Designing a minibinder against an HU family DNA-binding protein

Target, an HU family DNA-binding protein from Spirochaetota: MTKHEIIDQITRQSGLKRREISYIVDSFLGGVLNSLDGDDKVEIRGFGVFYRTVRKSRTLYSPIAKRSLDIPARSVVLFKASKSTEREIQ

Starting binder, 64 residues: GPNFWSIFVFSKKGKAMLIIIPSPDGKPSEEIIAEAEEILKESGDFSPEDIEKAKEKMIEEKNQ

Backbone model:
């Protein structure tokens, strides 16, 4: 299931326009990104942790592009789910 | 418009990761796809099959 599919489900359940739902979802992610400018992490208890990590520049070969790609150094944001979300009842 | 691209990836064992990478048009460039694949591999939480499915989705998004 993707962000696109989740947005579709929310649109169907809310009766709001899909464009409005997509805007809110993207704005939430933007808010998390802005919060990470000041903090090392954003924790949502019972759900997971967003954190920023710095990636080094490097050159990778792309089989898809059939050429080398220069990957710039950049800061990316990752989310890892909390261990409490891994408790699945069979 | 968004200044980033993101992907949710789920494993069969119930692990989940969200990757958010700057992108001016919100779409995954070849560079973004390569970096996302590396992040998934480095995490150790996803099988090669899970990663290949994620790559197929990223390529599909790029081609839209």
């Amino acid at each position: 299931m993707t962000k696109h599919e989740i947005i579709d489900q929310i649109t169907r359940q809310s009766g709001l326009k899909r464009r409005e739902i997509s805007y809110i979802v993207d704005s939430f992610l933007g808010g998390v990104l802005n919060s990470l400018d000041g903090d090392d992490k954003v924790e949502i208890r019972g759900f997971g942790v967003f954190y920023r990590t710095v990636r080094k520049s490097r050159t990778l070969y792309s089989p898809i592009a059939k050429r080398s790609l220069d990957i710039p150094a950049r800061s990316v944001v990752l989310f890892k789910a909390s261990k409490s979300t891994e408790r699945e009842i069979q | 418009g968004p200044n980033f691209w993101s992907i949710f990836v789920f494993s069969k064992k119930g692990k989940a990761m969200l990757i958010i990478i700057p992108s001016p048009d919100g779409k995954p460039s070849e560079e973004i796809i390569a970096e996302a694949e590396e992040i998934l591999k480095e995490s150790g939480d996803f099988s090669p099959e899970d990663i290949e499915k994620a790559k197929e989705k990223m390529i599909e998004e790029k081609n839209q």

The site had two main parts. In the first, binder strand 2 paired with a target strand through backbone hydrogen bonds to Val77 and Phe79, while binder Phe4 and Ile20 covered target Leu33. In the second, glutamates on binder helix 1 formed salt bridges with target Arg55, Arg58, Arg67 and Arg74, and Ile59 on binder helix 2 touched the target loop at Ile64.

All structures and outcomes here were computed rather than measured, and real binding may differ. Each mutant was made from, and compared with, the best design so far, called the working design.

1. With Leu18Val + Ile19Leu, predicted affinity went down. On binder strand 2, Leu18 had lain against target Phe79 and paired with its backbone, while Ile19 touched target Leu78. The mutant could not be placed reliably on the target. Both mutations preserved hydrophobicity but altered branching, so side-chain shape may have mattered here.

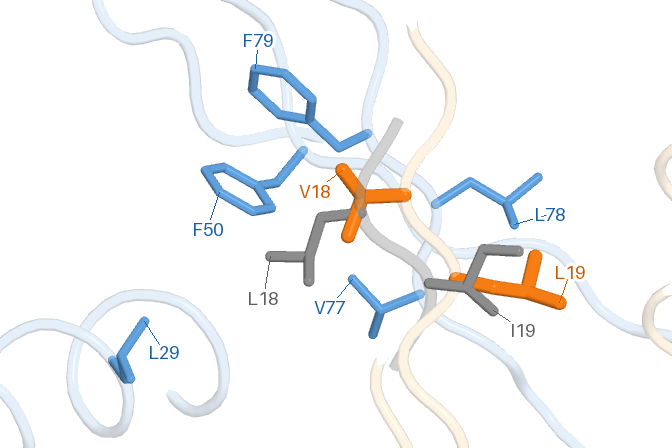
Leu18Val + Ile19Leu near target Leu78 and Phe79, with old side chains gray, new ones orange and target residues blue. Each close-up shows one of several predicted models, with close polar atoms joined by dashes; only those that persist from model to model count as bonds in the text.

2. The binder was changed by Ala16Pro + Glu38Pro, and modelled binding was impaired. Binder Ala16 had grazed target Phe79, and Glu38 had formed salt bridges with target Arg55 and Arg58. No dependable complex emerged. Proline lacks an amide hydrogen and restricts the backbone, so it could have disturbed strand 2, helix 1 or both.

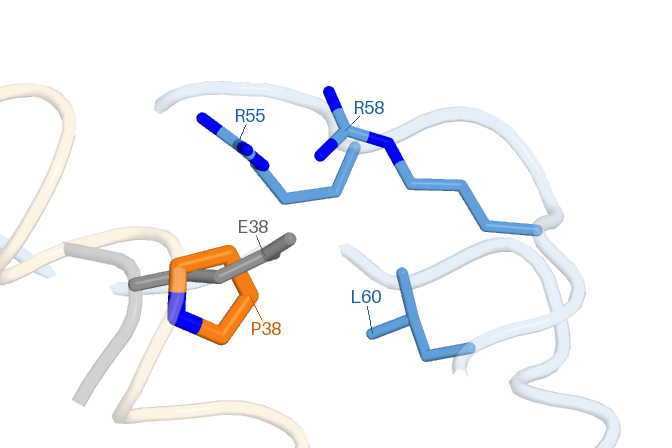
Glu38Pro with target Arg55, Arg58 and Leu60.

3. The modelled complex suggested that Leu18Met tightened binding. Methionine kept both the backbone hydrogen bond and the packing with target Phe79, so the contacts alone did not explain the gain. Its flexible, unbranched chain may have fitted the hydrophobic surface better. This became the working design.

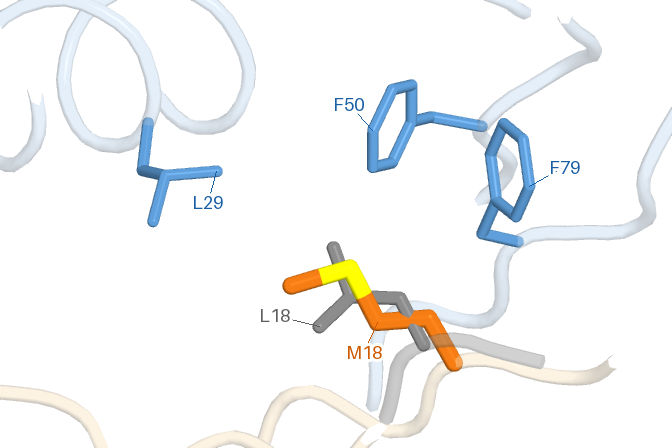
Leu18Met with target Leu29, Phe50 and Phe79.

4. When Ala16Arg was introduced, predicted binding declined sharply. The small alanine on binder strand 2 had sat at the edge of target Phe79, Lys80 and Ala81, and the mutant had no trustworthy placement. A long, charged side chain was probably hard to accommodate beside the paired strands.

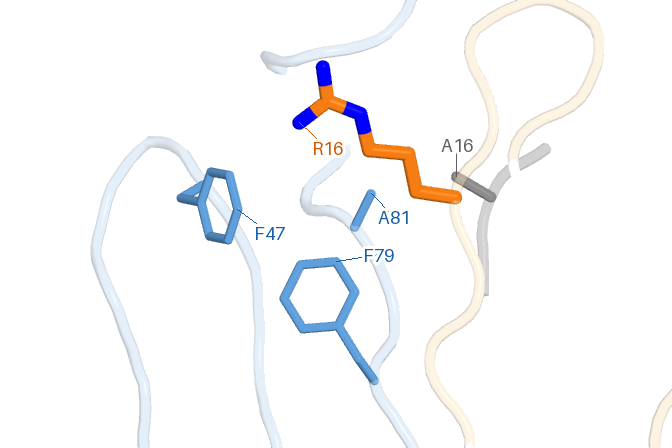
Ala16Arg with target Phe47, Phe79 and Ala81.

5. The Lys62Tyr mutant, modelled with the target, appeared to be a stronger binder. Lysine on binder helix 2 had made no lasting contact, whereas tyrosine rested on target Ile64, plausibly shielding it from water. Binder Lys55 and Ile59 also reached target Pro63, although binder Glu38 lost its salt bridge to target Arg55 and its packing against Arg58. The mutation was kept.

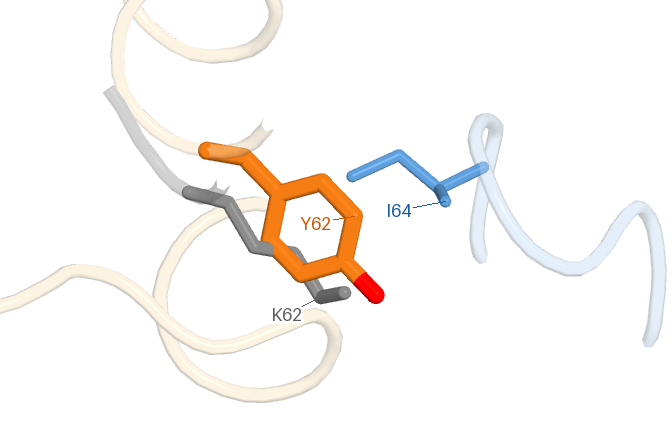
Lys62Tyr with target Ile64.

6. For Pro2Ser + Met18Leu + Ile59Ala, computed association was strongly disfavored, and no reliable complex was obtained. Binder Pro2 had made no steady contact, but Met18 had touched target Phe79, and Ile59 had covered target Pro63 and Ile64. Undoing the earlier gain and trimming the loop contact could both have contributed, though their shares were unknown.

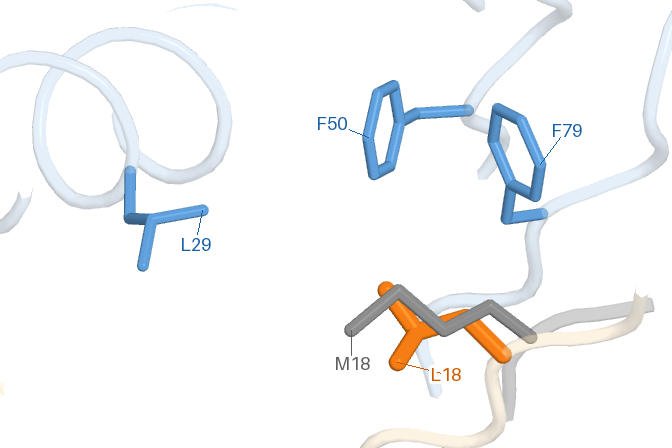
Met18Leu with target Leu29, Phe50 and Phe79.

7. With Gly14Trp + Met18Trp + Glu30Gly, predicted affinity fell. Binder Trp14 reached target Glu88, and Trp18 spread across target Leu29, Phe50 and Phe79. On binder helix 1, Gly30 gave up the glutamate's packing against target Ile64 and Ala65. The added aromatic contacts did not make a better design, perhaps because the rings crowded the strand or glycine loosened the helix.

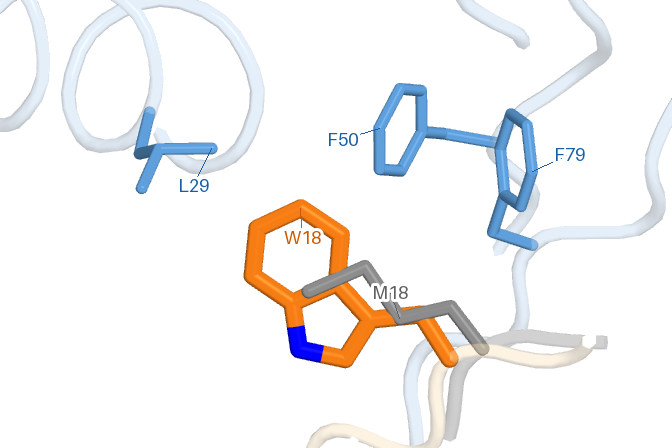
Met18Trp with target Leu29, Phe50 and Phe79.

8. The mutation Ile59Glu impaired modelled binding. The glutamate on binder helix 2 still touched target Ile64, but both it and binder Lys55 lost target Pro63. Binder Glu38 regained its salt bridge to target Arg55 without rescuing the result. This nonpolar stretch of loop seemed to prefer a hydrophobic partner.

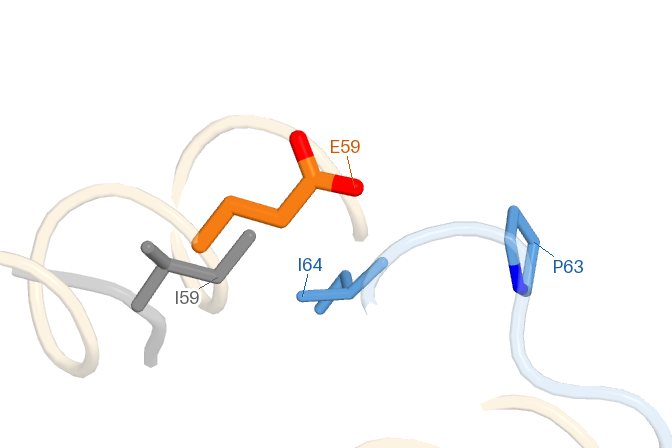
Ile59Glu with target Pro63 and Ile64.

9. The model suggested that Phe8Leu + Glu38Tyr + Lys57Glu tightened binding. Binder Glu38 had touched target Leu60, and tyrosine added target Arg58, a reasonable partner because aromatic rings can lie flat against arginine. Binder Glu57 reached target Thr2, while Leu8 on binder strand 1 gave up the phenylalanine's contact with target Phe79. No single mutation could be credited, and all three were carried forward.

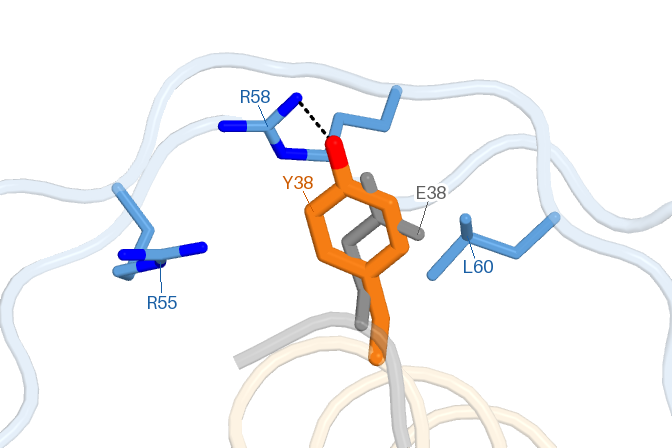
Glu38Tyr with target Arg55, Arg58 and Leu60.

10. When Ile20Arg entered the working design, predicted binding dropped steeply. The isoleucine on binder strand 2 had nestled among target Leu33, Phe50 and Val77 and paired with the Val77 backbone. The mutant found no convincing position, probably because burying a charge among these hydrophobic groups was too costly.

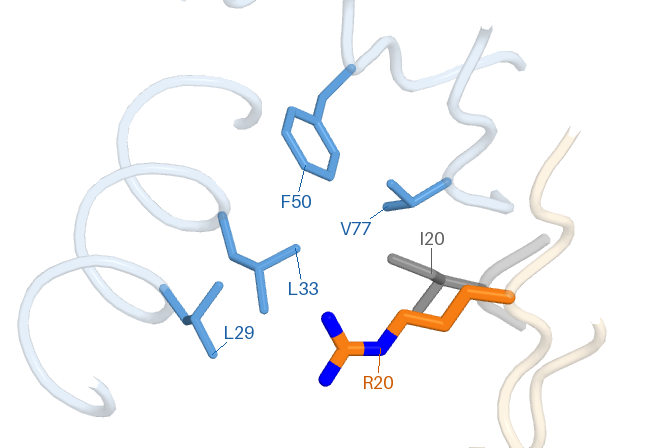
Ile20Arg with target Leu29, Leu33, Phe50 and Val77.

11. Modelled in complex, Ser6Ala + Ile7Leu looked like a stronger binder. On binder strand 1, residue 6 only brushed the target before and after, but Leu7 settled against target Thr2, where isoleucine had made no steady contact. A closer fit to the target's N-terminus may have helped. The pair was retained, with its separate effects unresolved.

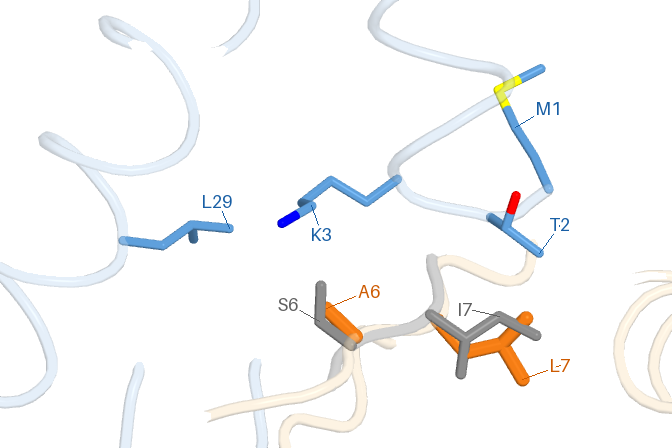
Ser6Ala + Ile7Leu with target Met1, Thr2, Lys3 and Leu29.

12. For Met18Phe + Glu30Ala, predicted association was disfavored relative to the working design. Binder Phe18 added target Phe47 and Phe50 to the Phe79 contact, while Ala30 kept target Ile64 but lost Ala65. A backbone hydrogen bond between binder Ala16 and target Ala81 also disappeared. As in mutant 7, an aromatic residue 18 came with the loss of binder Glu30, so neither could be blamed alone.

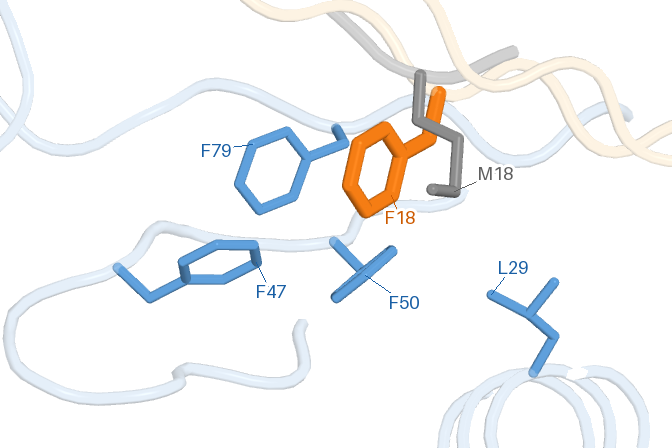
Met18Phe with target Leu29, Phe47, Phe50 and Phe79.

13. With Ala34Lys + Glu37Met, computed affinity went far down. On binder helix 1, Lys34 kept target Leu60 and added a hydrogen bond to the target Tyr61 backbone, while Met37 made no lasting contact. Binder Glu35 lost its salt bridge to target Arg74, and binder Lys55 and Ile59 left target Pro63. The longer residue 34 may have pushed the surfaces out of alignment.

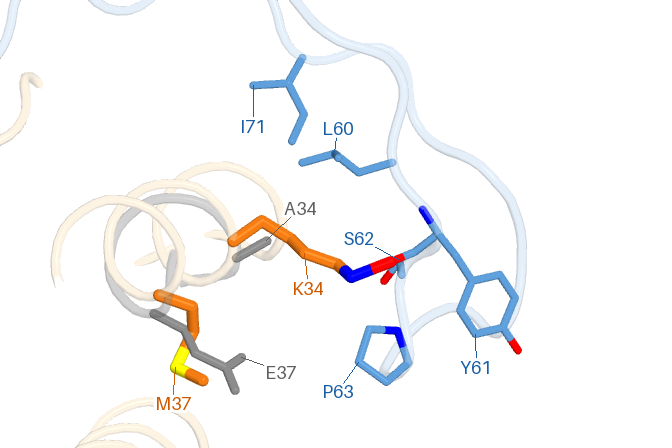
Ala34Lys + Glu37Met with target Leu60, Tyr61 and Pro63.

14. The binder was changed by Glu31Arg + Tyr38Arg, and a large impairment of predicted binding followed. Binder Arg31 retained target Ile71 but lost Leu69. Binder Arg38 brought a positive charge close to target Arg58, where tyrosine had packed. Repulsion between binder helix 1 and this arginine-rich surface was a likely contributor.

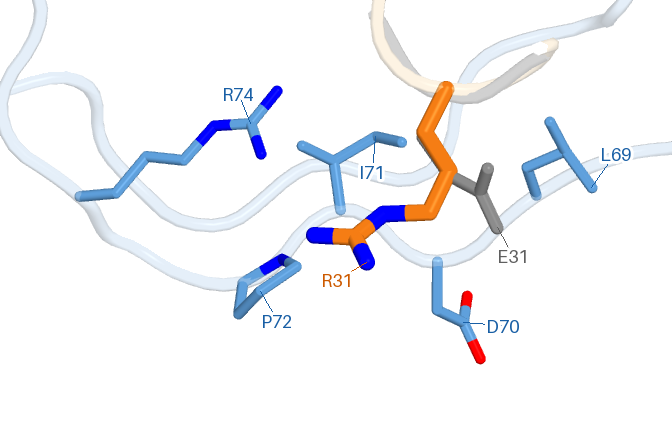
Glu31Arg with target Leu69, Ile71 and Arg74.

15. The modelled complex indicated that Ala16Ser + Glu57His loosened binding. Binder Ser16 lost the backbone hydrogen bond to target Ala81. Binder His57 touched target Thr2 and removed a like-charge approach to target Glu5, but gave up a hydrogen bond to the target Met1 backbone. Either loss, or a polar serine near target Phe79, might have been responsible.

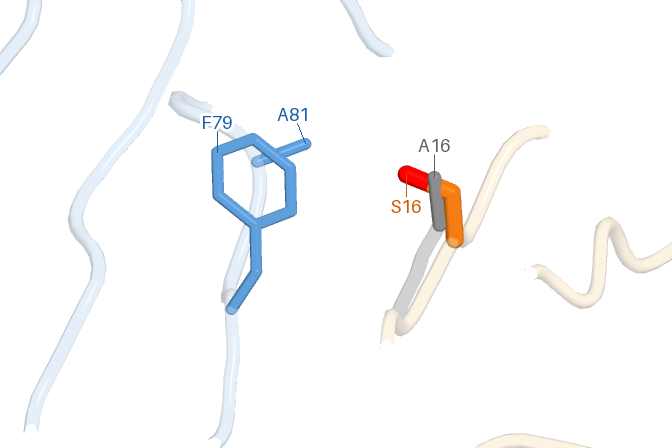
Ala16Ser with target Phe79 and Ala81.

16. When Phe4Gln was introduced, expected binding declined greatly. The ring on binder strand 1 had covered Leu29 and Leu33 on a target helix, whereas glutamine only skimmed Leu33. This single mutation suggested that the leucine patch needed a large nonpolar partner.

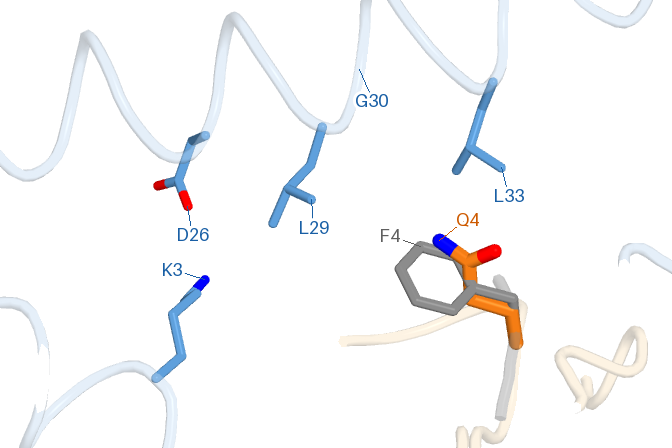
Phe4Gln with target Asp26, Leu29, Gly30 and Leu33.

17. The Ile32Ala + Glu57Leu mutant seemed about the same as a binder in the model. Binder residue 32 remained at the fringe of target Arg74. Binder Leu57 lost the hydrogen bond to target Met1 but also removed the negative charge near target Glu5, effects that may have cancelled. Neither mutation was kept.

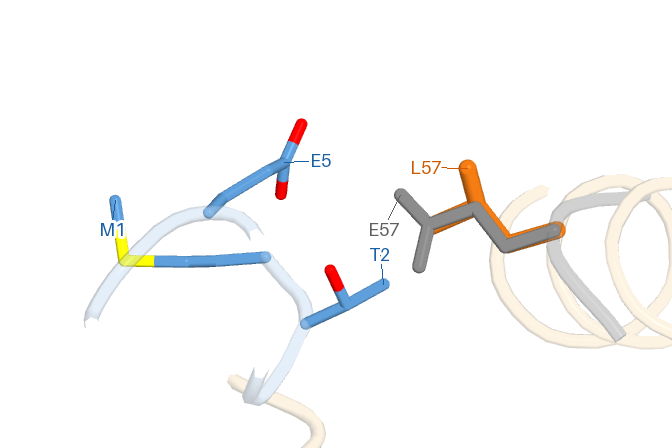
Glu57Leu with target Met1, Thr2 and Glu5.

18. For Met17Gln + Pro22Leu, predicted association was favored over the working design. On binder strand 2, Gln17 exchanged packing against target Lys80 for a hydrogen bond to the target Phe79 backbone, while residue 22 stayed peripheral. Binder Phe4 gained target Asp26 and Gly30, and binder Leu8 paired with the target Lys3 backbone, although backbone bonds to target Ala81 and Ile89 were lost. The strands may have settled into a better overall fit. Both mutations were kept.

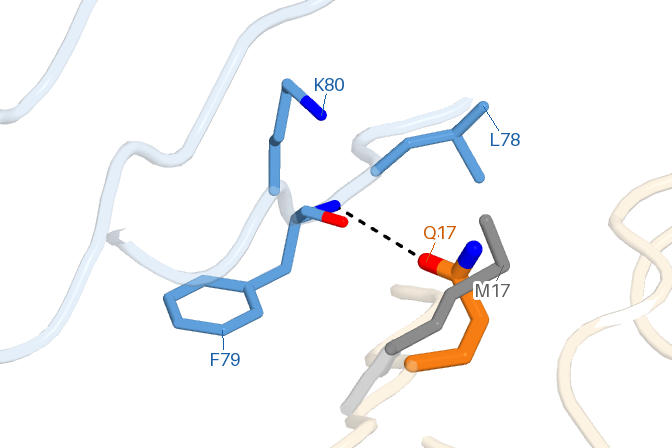
Met17Gln with target Leu78, Phe79 and Lys80.

19. With Lys12Ala, predicted affinity stayed about level. The lysine, in a binder loop, had made no steady contact, and alanine scarcely reached target Arg87. A salt bridge appeared between binder Glu35 and target Arg58 without evident benefit, and the working design was unchanged.

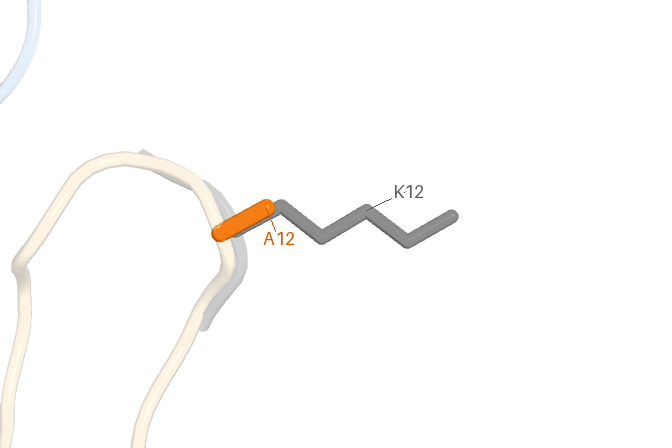
Lys12Ala, with no target residue near enough to be drawn.

The best design was mutant 18, predicted to bind far better than the start and modelled with a confident interface. It carried Ser6Ala + Ile7Leu + Phe8Leu + Met17Gln + Leu18Met + Pro22Leu + Glu38Tyr + Lys57Glu + Lys62Tyr.

Final binder: GPNFWALLVFSKKGKAQMIIILSPDGKPSEEIIAEAEYILKESGDFSPEDIEKAKEEMIEEYNQ

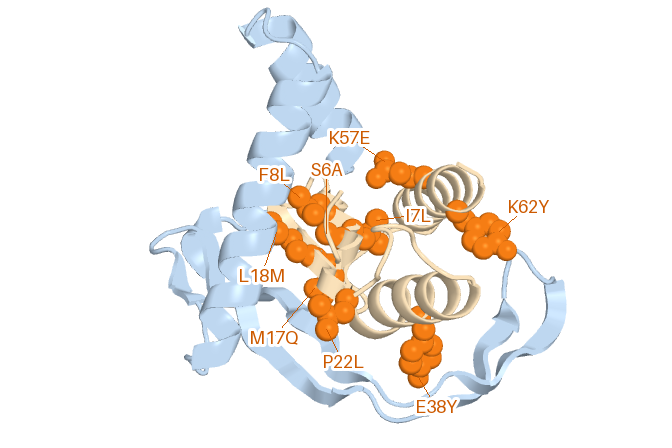
The final complex, with the target pale blue, the binder pale orange and side chains that differ from the start as orange spheres.

The predictions favored a binder that paired strands with the target and covered the adjoining hydrophobic surface. Binder Phe4 and Ile20 lay over target Leu29 and Leu33, and a polar or charged replacement was very costly. At binder position 18, facing target Phe47, Phe50 and Phe79, methionine outperformed leucine; valine and aromatics appeared only in combinations that fared worse. Alanine was the best residue tried at binder position 16. Binder Leu8 and Phe10 added backbone pairing with the target's N-terminus.

Against the target's arginines, the favored design kept binder Glu35 and Glu42 for salt bridges, with Glu31, a small Ala34 and an aromatic Tyr38 packing nearby. At the target loop around Ile64, the predictions preferred the nonpolar surfaces of binder Ile59 and Tyr62. They argued against arginine at binder positions 16 and 20 and negative charge at 59. Less certainly, because the mutations came in pairs, they also disfavored proline at binder positions 16 and 38 and added positive charge on the contact face of helix 1.